The binder covered a mixed surface on its target, a BolA family transcriptional regulator from Alphaproteobacteria: the edge of a β-sheet, an adjoining helical face bearing arginines and methionines, and loops containing histidine and glycine.

Target sequence: MTMKDRMERKLTSGFHPQQLEIVDESEDHRGHGGYLEGGETHFRVLMRARSLKGMSRVARQRAVMSCLKAEMDERVHALALDVDV

Starting sequence of the 84-residue minibinder: GIYVMELTFEGAKIEATYDADTRKLTVKVTGAKEPLLVTVPSGDGVVEYEEAKDGENVREVDAKNIPFLGNKPKFTIVAVSLRQ

Backbone model:
Amino acid sequence: MTMKDRMERKLTSGFHPQQLEIVDESEDHRGHGGYLEGGETHFRVLMRARSLKGMSRVARQRAVMSCLKAEMDERVHALALDVDV
Amino acid sequence: GIYVMELTFEGAKIEATYDADTRKLTVKVTGAKEPLLVTVPSGDGVVEYEEAKDGENVREVDAKNIPFLGNKPKFTIVAVSLRQ
């Protein structure tokens, strides 16, 4: 199971988003810090989830990071989040 | 040693550098077009973050709070736009 698939499954079950887009941007960072051959190290995530309503922006970021802790501990080194309700 | 991690977010380049000798974490931002919240998670769950502007944003961080891969520190950059 890819990091992308793992993150998609975890974010879907954790937040029930109405919109979720996950893009592996690792090739844009080849030769720079955090890149590993085979990719899956740099991701951009767009998520819209009504479950985030009432949370501060810091709390939303922390909730997403907590949800994806295993992936960040394993292979994902850079995560650009576009997260809102 | 010095350890570097990089992220691009909406045209901004974000580079996080940890210097284990001085125990300083530097987040350098270039080309930000909007306020950013940049987070560099630590290995014990301590979260370091900045409202990032172009330039260098420096924090002291104990080495125990920087994740390791083998004998090398490793860390993750997370960035989110603060624009509403």

All structures and effects on binding described here were computed, and none was measured in a laboratory. Each step tested a swap against the template, the best-ranked design up to that point.

## Step 1: Met5Asn

Met5 lay in the first strand of the starting binder, which could not be placed reliably on the target. When introduced into this binder, Met5Asn improved predicted binding, and the variant became the template. Asn5 hydrogen-bonded to target His42 and to the backbone of target His77, against which it also rested. A short amide probably suited this polar patch better than methionine did.

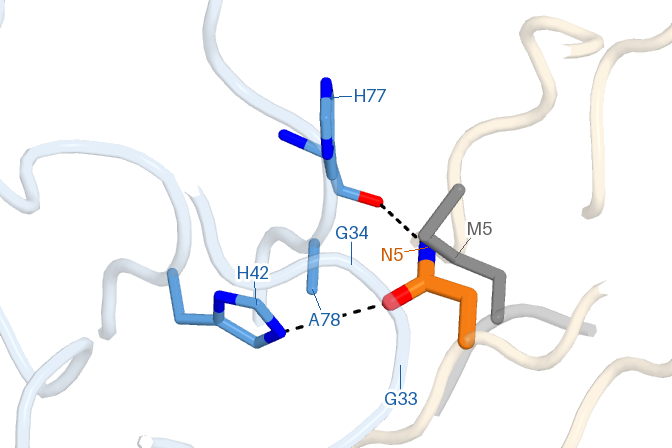
Met5Asn, with the old side chain in gray, the new one in orange, and target Gly33, Gly34, His42, His77 and Ala78 in blue. Throughout, dashed lines are the polar contacts of just the one model drawn; the text goes by what most predictions agree on, which may be fewer bonds.

## Step 2: Asn5Asp

Binder Asn5 bridged target His42 and His77. Following Asn5Asp, the binder was expected to bind about as tightly as the template, which stayed unchanged. Asp5 kept the bond to His42 but exchanged His77 for the backbone of target Gly34, apparently an even trade.

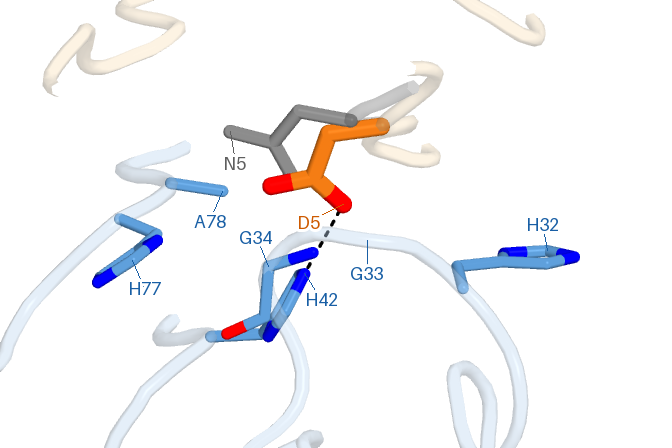
Asn5Asp near target Gly34, His42 and His77.

## Step 3: Val4Thr

Val4, in the binder's first strand, was hydrogen-bonded to target Gly34, backbone to backbone. When Val4Thr was made, modelled recognition of the target continued essentially unaltered, and valine was retained. Thr4 only brushed target Gly33 and Gly34, suggesting that its hydroxyl found no useful partner.

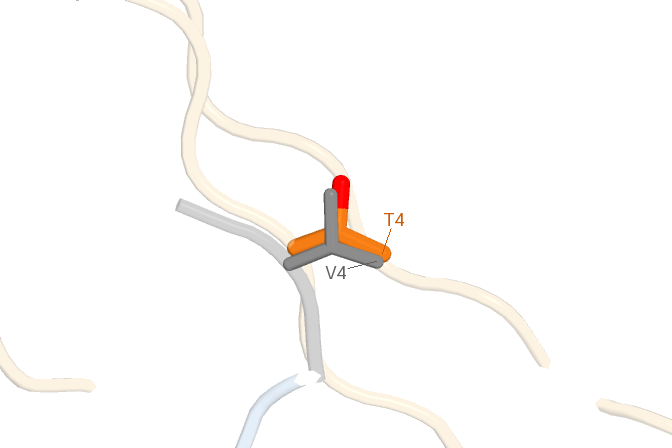
Val4Thr, with no target residue near enough to draw.

## Step 4: Gly45Ile

Gly45, in the binder's fifth strand, had no lasting contact with the target. Gly45Ile rendered the binder more potent in predicted binding and was carried forward. Ile45 made no lasting contact either, although binder Leu7 now met target Leu79, while binder Leu37 and Val78 lost some contact with the helix. A β-branched residue may have steadied the strand better than flexible glycine, an indirect effect that the contacts could not establish.

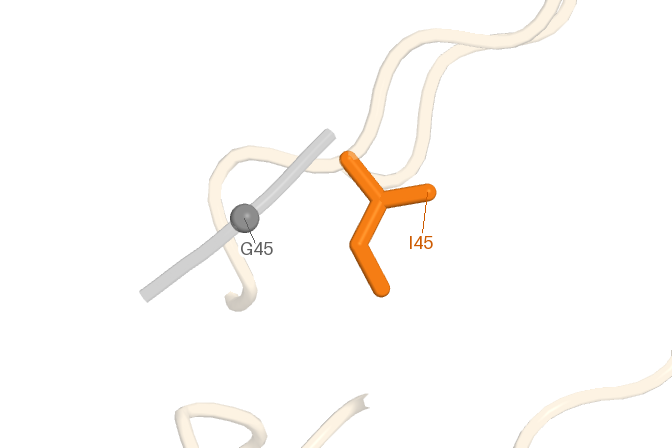
Gly45Ile, with the old binder superimposed on the new pose and no target residue close enough to show.

## Step 5: Leu37Val

Leu37, in the binder's fourth strand, grazed target Gln61. Introduced into the template, Leu37Val impaired predicted binding and was dropped. Val37 made only faint contact with target Arg57 and Gln61, while binder Leu7 and Thr76 lost their links to target Leu79 and Val76, respectively. Valine may have been too short to support the helix.

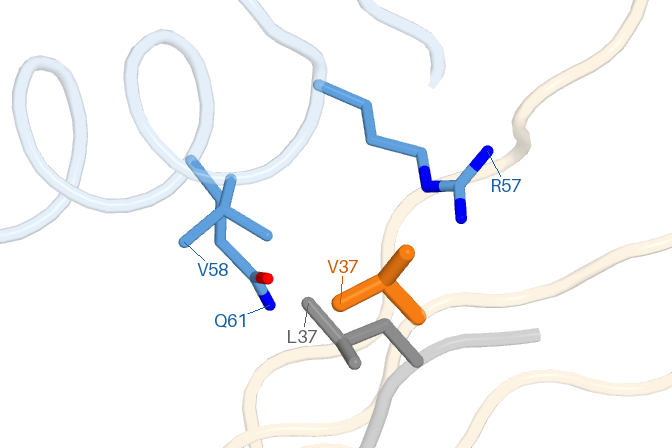
Leu37Val opposite target Arg57, Val58 and Gln61.

## Step 6: Val78His

Val78, in the binder's seventh strand, nestled among target Met65, Leu79 and Leu81. Following Val78His, the binder was predicted to bind far less tightly, so valine stayed. No dependable arrangement of the complex emerged. The larger, polar ring probably could not fit this hydrophobic site.

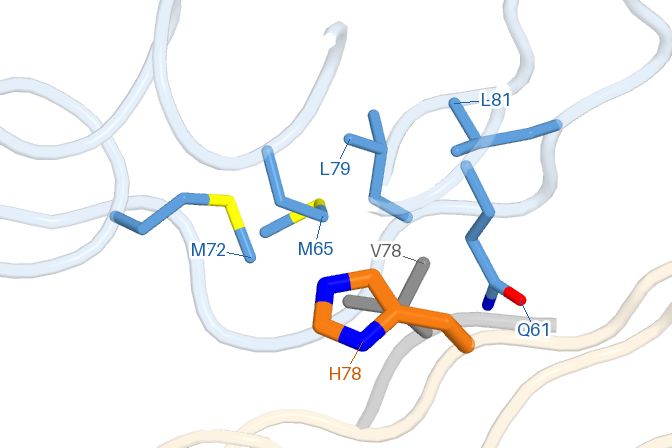
Val78His with target Gln61, Met65, Met72, Leu79 and Leu81.

## Step 7: Val4Ala

Binder Val4 still held target Gly34 through its backbone. With Val4Ala made, computed recognition remained about the same, and the template stood. Ala4 preserved that hydrogen bond. Together with the threonine result, this suggested that the side chain mattered little, at least among small residues.

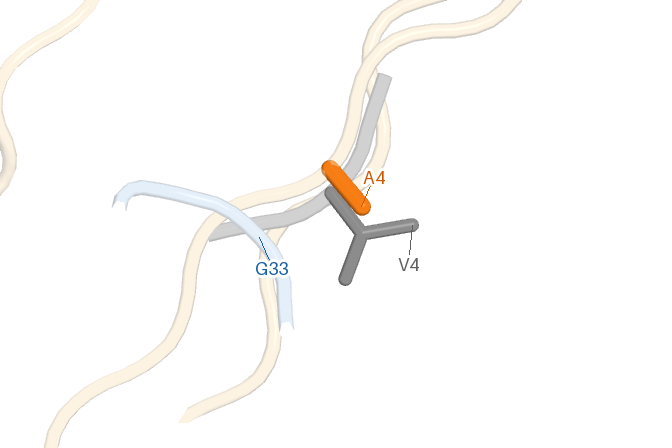
Val4Ala beside target Gly33.

## Step 8: Leu82Trp

Leu82, in a loop near the binder's C-terminus, lightly touched target Arg57. Leu82Trp rendered the binder less potent in modelled binding and was set aside. Trp82 lay against Arg57, but binder Ile77 lost contact with target Ala78, and binder Glu6 switched from target His29 to His32. Accommodating the bulky ring may have shifted the rest of the interface.

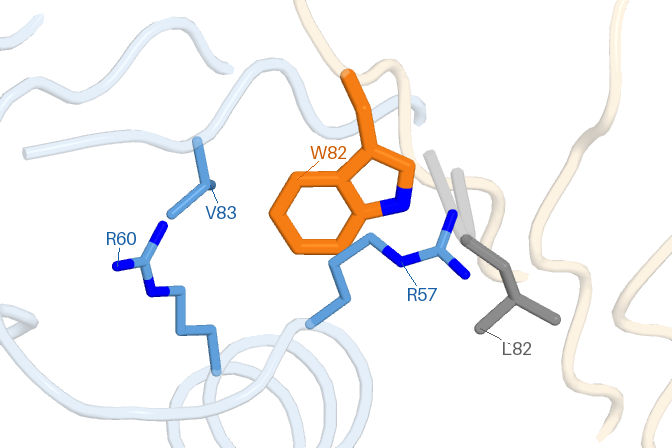
Leu82Trp with target Arg57, Arg60 and Val83, the old binder overlaid on the new pose.

## Step 9: Asn5Asp

In the template containing Ile45, binder Asn5 hydrogen-bonded to the backbone of target His77. When introduced into this background, Asn5Asp impaired predicted binding and was not kept. Asp5 turned to target Gly34 and His42, as in step 2. Aspartate cannot ordinarily donate a side-chain hydrogen bond, which may explain its leaving His77, but why the cost appeared only here was unclear.

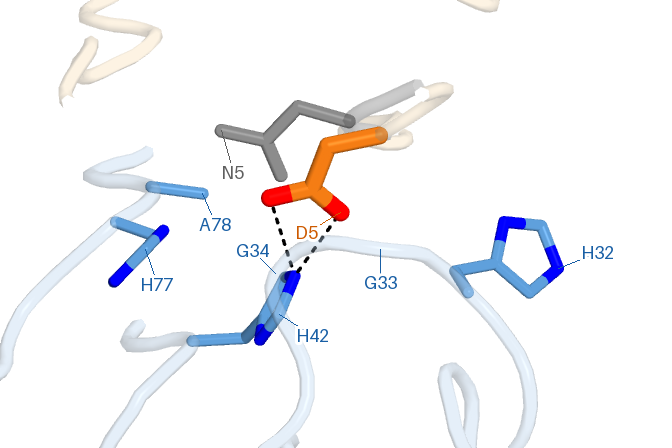
Asn5Asp among target His32, Gly34, His42 and His77.

## Step 10: Phe75Leu

Phe75, in a binder loop, made glancing contact with target His77. Following Phe75Leu, expected affinity roughly matched that of the template, which kept phenylalanine. Leu75 touched His77 just as lightly, with mixed gains and losses elsewhere, so the aromatic ring seemed dispensable.

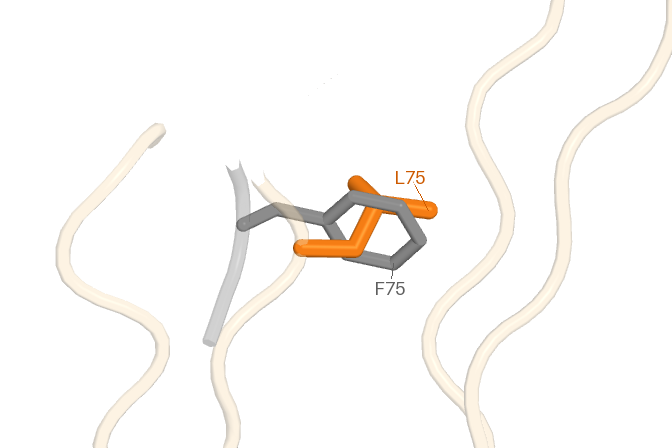
Phe75Leu, with no target residue within drawing distance.

## Step 11: Leu37Thr

Binder Leu37 just reached target Gln61. When Leu37Thr was made, predicted recognition deteriorated, and leucine remained. Thr37 had the same marginal contact, so the contacts offered no explanation. Threonine and valine are both short and β-branched, however, which pointed to a preference for leucine's length or shape.

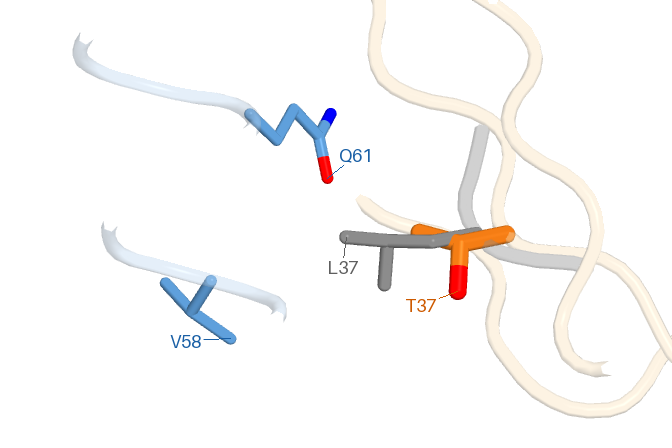
Leu37Thr facing target Val58 and Gln61.

## Step 12: Leu82Phe

Binder Leu82 sat at the fringe of target Arg57. Leu82Phe left the binder less potent in computed binding and was discarded. Like tryptophan, Phe82 leaned on Arg57 while binder Ile77 parted from target Ala78; binder Leu7 also left target Leu79. Both aromatic residues seemed to gain local contact at the expense of packing along the target's strand.

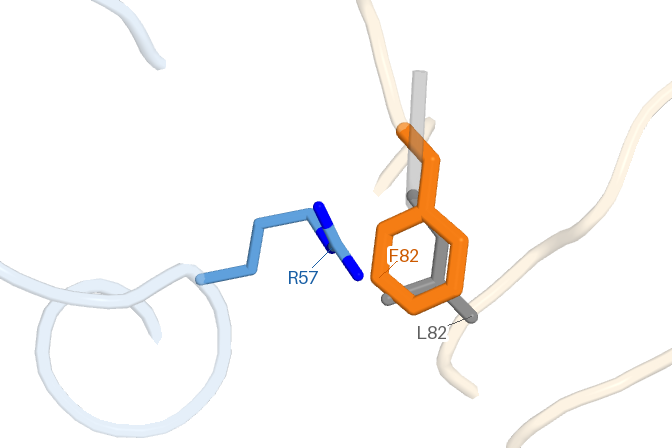
Leu82Phe next to target Arg57.

## Step 13: Ala79Pro

Ala79, in the binder's seventh strand, paired its backbone with those of target Leu79 and Leu81. Once introduced, Ala79Pro severely impaired predicted binding and was rejected. The binder could no longer be positioned with confidence. Proline lacks an amide hydrogen and restricts the backbone, so it probably broke the strand pairing between the proteins.

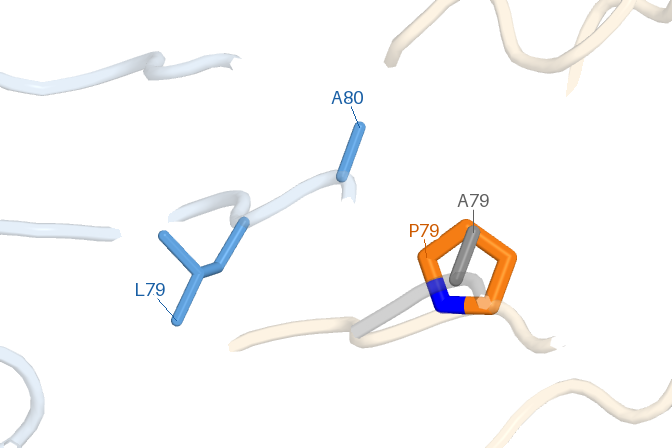
Ala79Pro alongside target Leu79 and Ala80.

## Step 14: Val80Asp

Val80, in the same binder strand, rested against target Gln61 and Leu81. Following Val80Asp, the binder was predicted to bind more tightly and became the template. Asp80 kept only the Leu81 contact, while binder Leu37 settled against target Val58 and Gln61 and the backbone of binder Thr8 bonded to target His29. Attraction to nearby target Arg57 may have helped, although no salt bridge appeared at this stage.

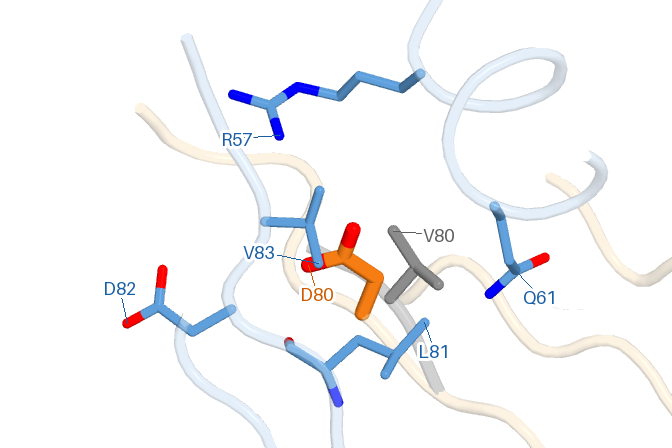
Val80Asp with target Arg57, Gln61, Leu81, Asp82 and Val83.

## Step 15: Thr76Ile

Thr76, in a binder loop, lay against target Met72 and His77 and hydrogen-bonded to the backbone of target Val76. With Thr76Ile made, modelled recognition continued much as before, and threonine stayed. Ile76 retained the packing without the hydrogen bond, for which its extra nonpolar surface perhaps compensated.

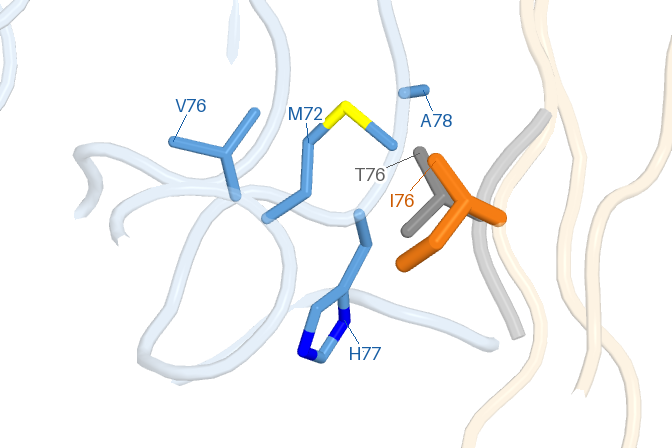
Thr76Ile near target Met72, Val76, His77 and Ala78.

## Step 16: Thr39Phe

Thr39, in the binder's fourth strand, hydrogen-bonded to target Gln61 and touched target Met65. Thr39Phe made the binder more potent in predicted binding and entered the template. Phe39 spread across target Gln61, Arg62 and Met65, and binder Lys74 gained a bond to the backbone of target Glu74. Covering methionine and the aliphatic stems of its polar neighbors probably outweighed the lost hydrogen bond.

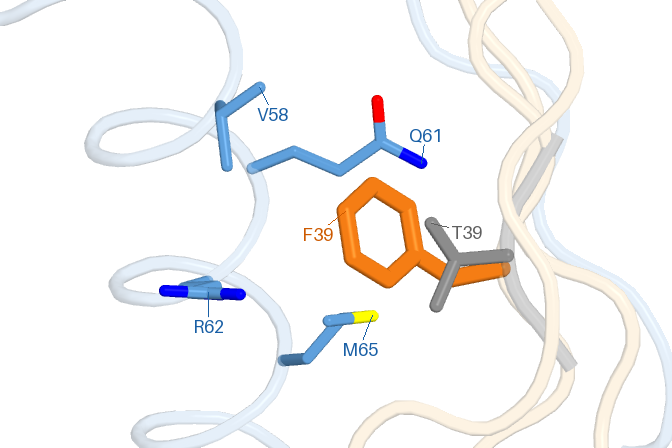
Thr39Phe opposite target Val58, Gln61, Arg62 and Met65.

## Step 17: Asn5Leu

Binder Asn5 now simply rested on target His77. When introduced into this template, Asn5Leu greatly impaired computed binding, so asparagine was retained. Leu5 still touched His77, but binder Glu6 lost contacts with target His32 and Gly33, and binder Thr8 lost its bond to target His29. As with the original methionine, a larger nonpolar residue seemed to keep the first strand from seating properly.

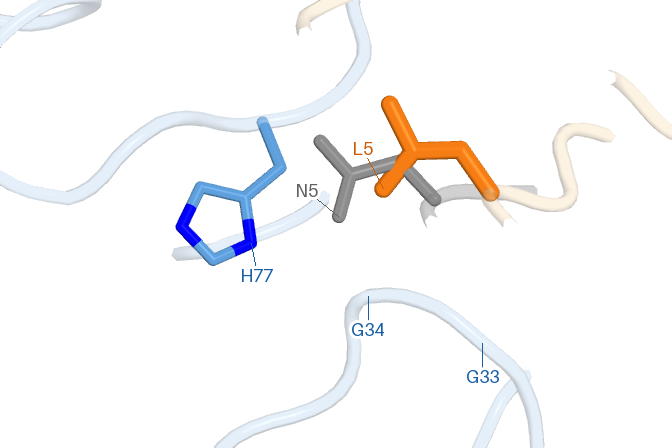
Asn5Leu beside target Gly33, Gly34 and His77.

## Step 18: Phe39Arg

Binder Phe39 covered target Gln61, Arg62 and Met65. Following Phe39Arg, the binder was expected to bind less tightly, and phenylalanine stayed. Arg39 reached the same residues and hydrogen-bonded to Gln61, but placed its positive charge near Arg62. Repulsion was a likely cause, along with lost hydrogen bonds from binder Val78 and Asp80.

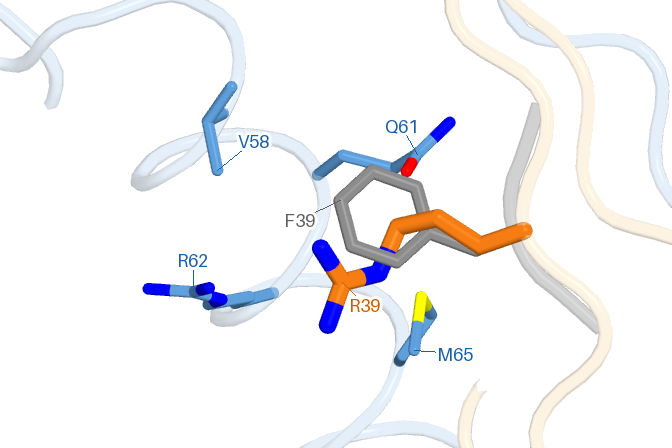
Phe39Arg with target Val58, Gln61, Arg62 and Met65.

## Step 19: Ser81Arg

Ser81, in the loop after the binder's seventh strand, skimmed target Arg57. When Ser81Arg was made, predicted recognition improved, and the swap was kept. Arg81 formed a salt bridge with target Asp82 and bonded through its backbone to Arg57, while binder Asp44 paired with target Lys69. These gains apparently outweighed the like charges brought together: Arg81 near target Arg48, and binder Glu10 and Asp80 near target Asp82.

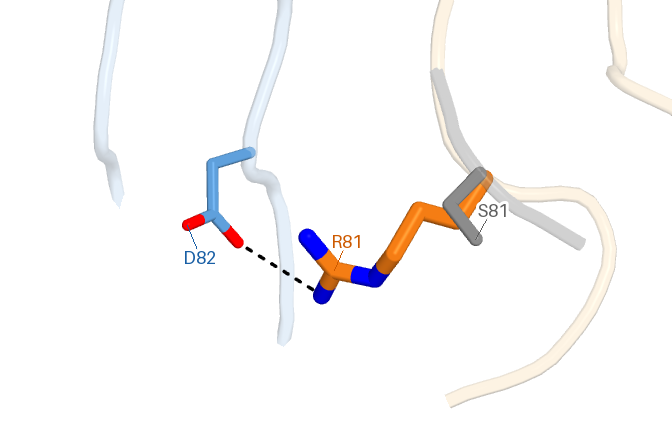
Ser81Arg beside target Asp82.

## What the predictions favored

The best design combined Met5Asn + Thr39Phe + Gly45Ile + Val80Asp + Ser81Arg. It ranked far above the start in predicted binding and had a confidently modelled interface.

Final sequence: GIYVNELTFEGAKIEATYDADTRKLTVKVTGAKEPLLVFVPSGDIVVEYEEAKDGENVREVDAKNIPFLGNKPKFTIVADRLRQ

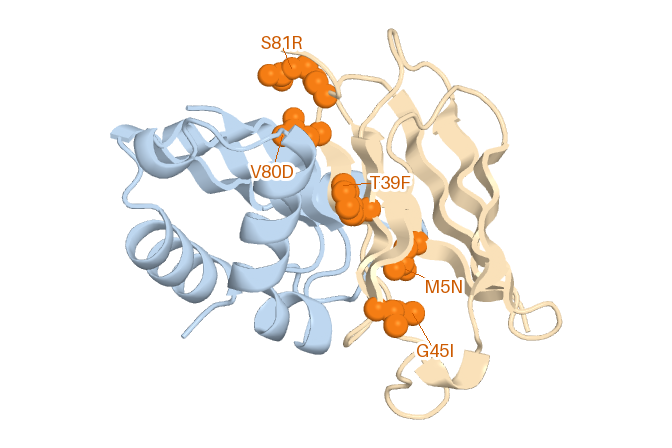
The whole final complex, with the target in pale blue, the binder in pale orange, and side chains that differ from the start as orange spheres.

Above all, the predictions favored a binder strand paired with the edge of the target's sheet. Binder Ile77 and Ala79 supplied backbone hydrogen bonds along target His77, Leu79 and Leu81, while compact, hydrophobic Val78 fitted between that strand and the helix. Histidine at binder position 78 and proline at 79 were strongly disfavored.

Against the target's helix, the preferred binder residues were leucine at 37, over shorter β-branched residues, and phenylalanine at 39, over threonine or a positive charge beside target Arg62. Near the histidine-rich patch, binder position 5 called for a small polar side chain, with asparagine more dependable than aspartate, and methionine and leucine best avoided.

At the end of the paired strand, the predictions favored complementary charges: in the final complex, binder Asp80 formed a salt bridge with target Arg57, and binder Arg81 with target Asp82. Binder position 45 did better with isoleucine than glycine despite lacking steady target contact, and positions 4, 75 and 76 tolerated the swaps tried. At binder position 82, leucine was preferred, and bulky aromatic rings were best avoided even though they made closer contact with the target.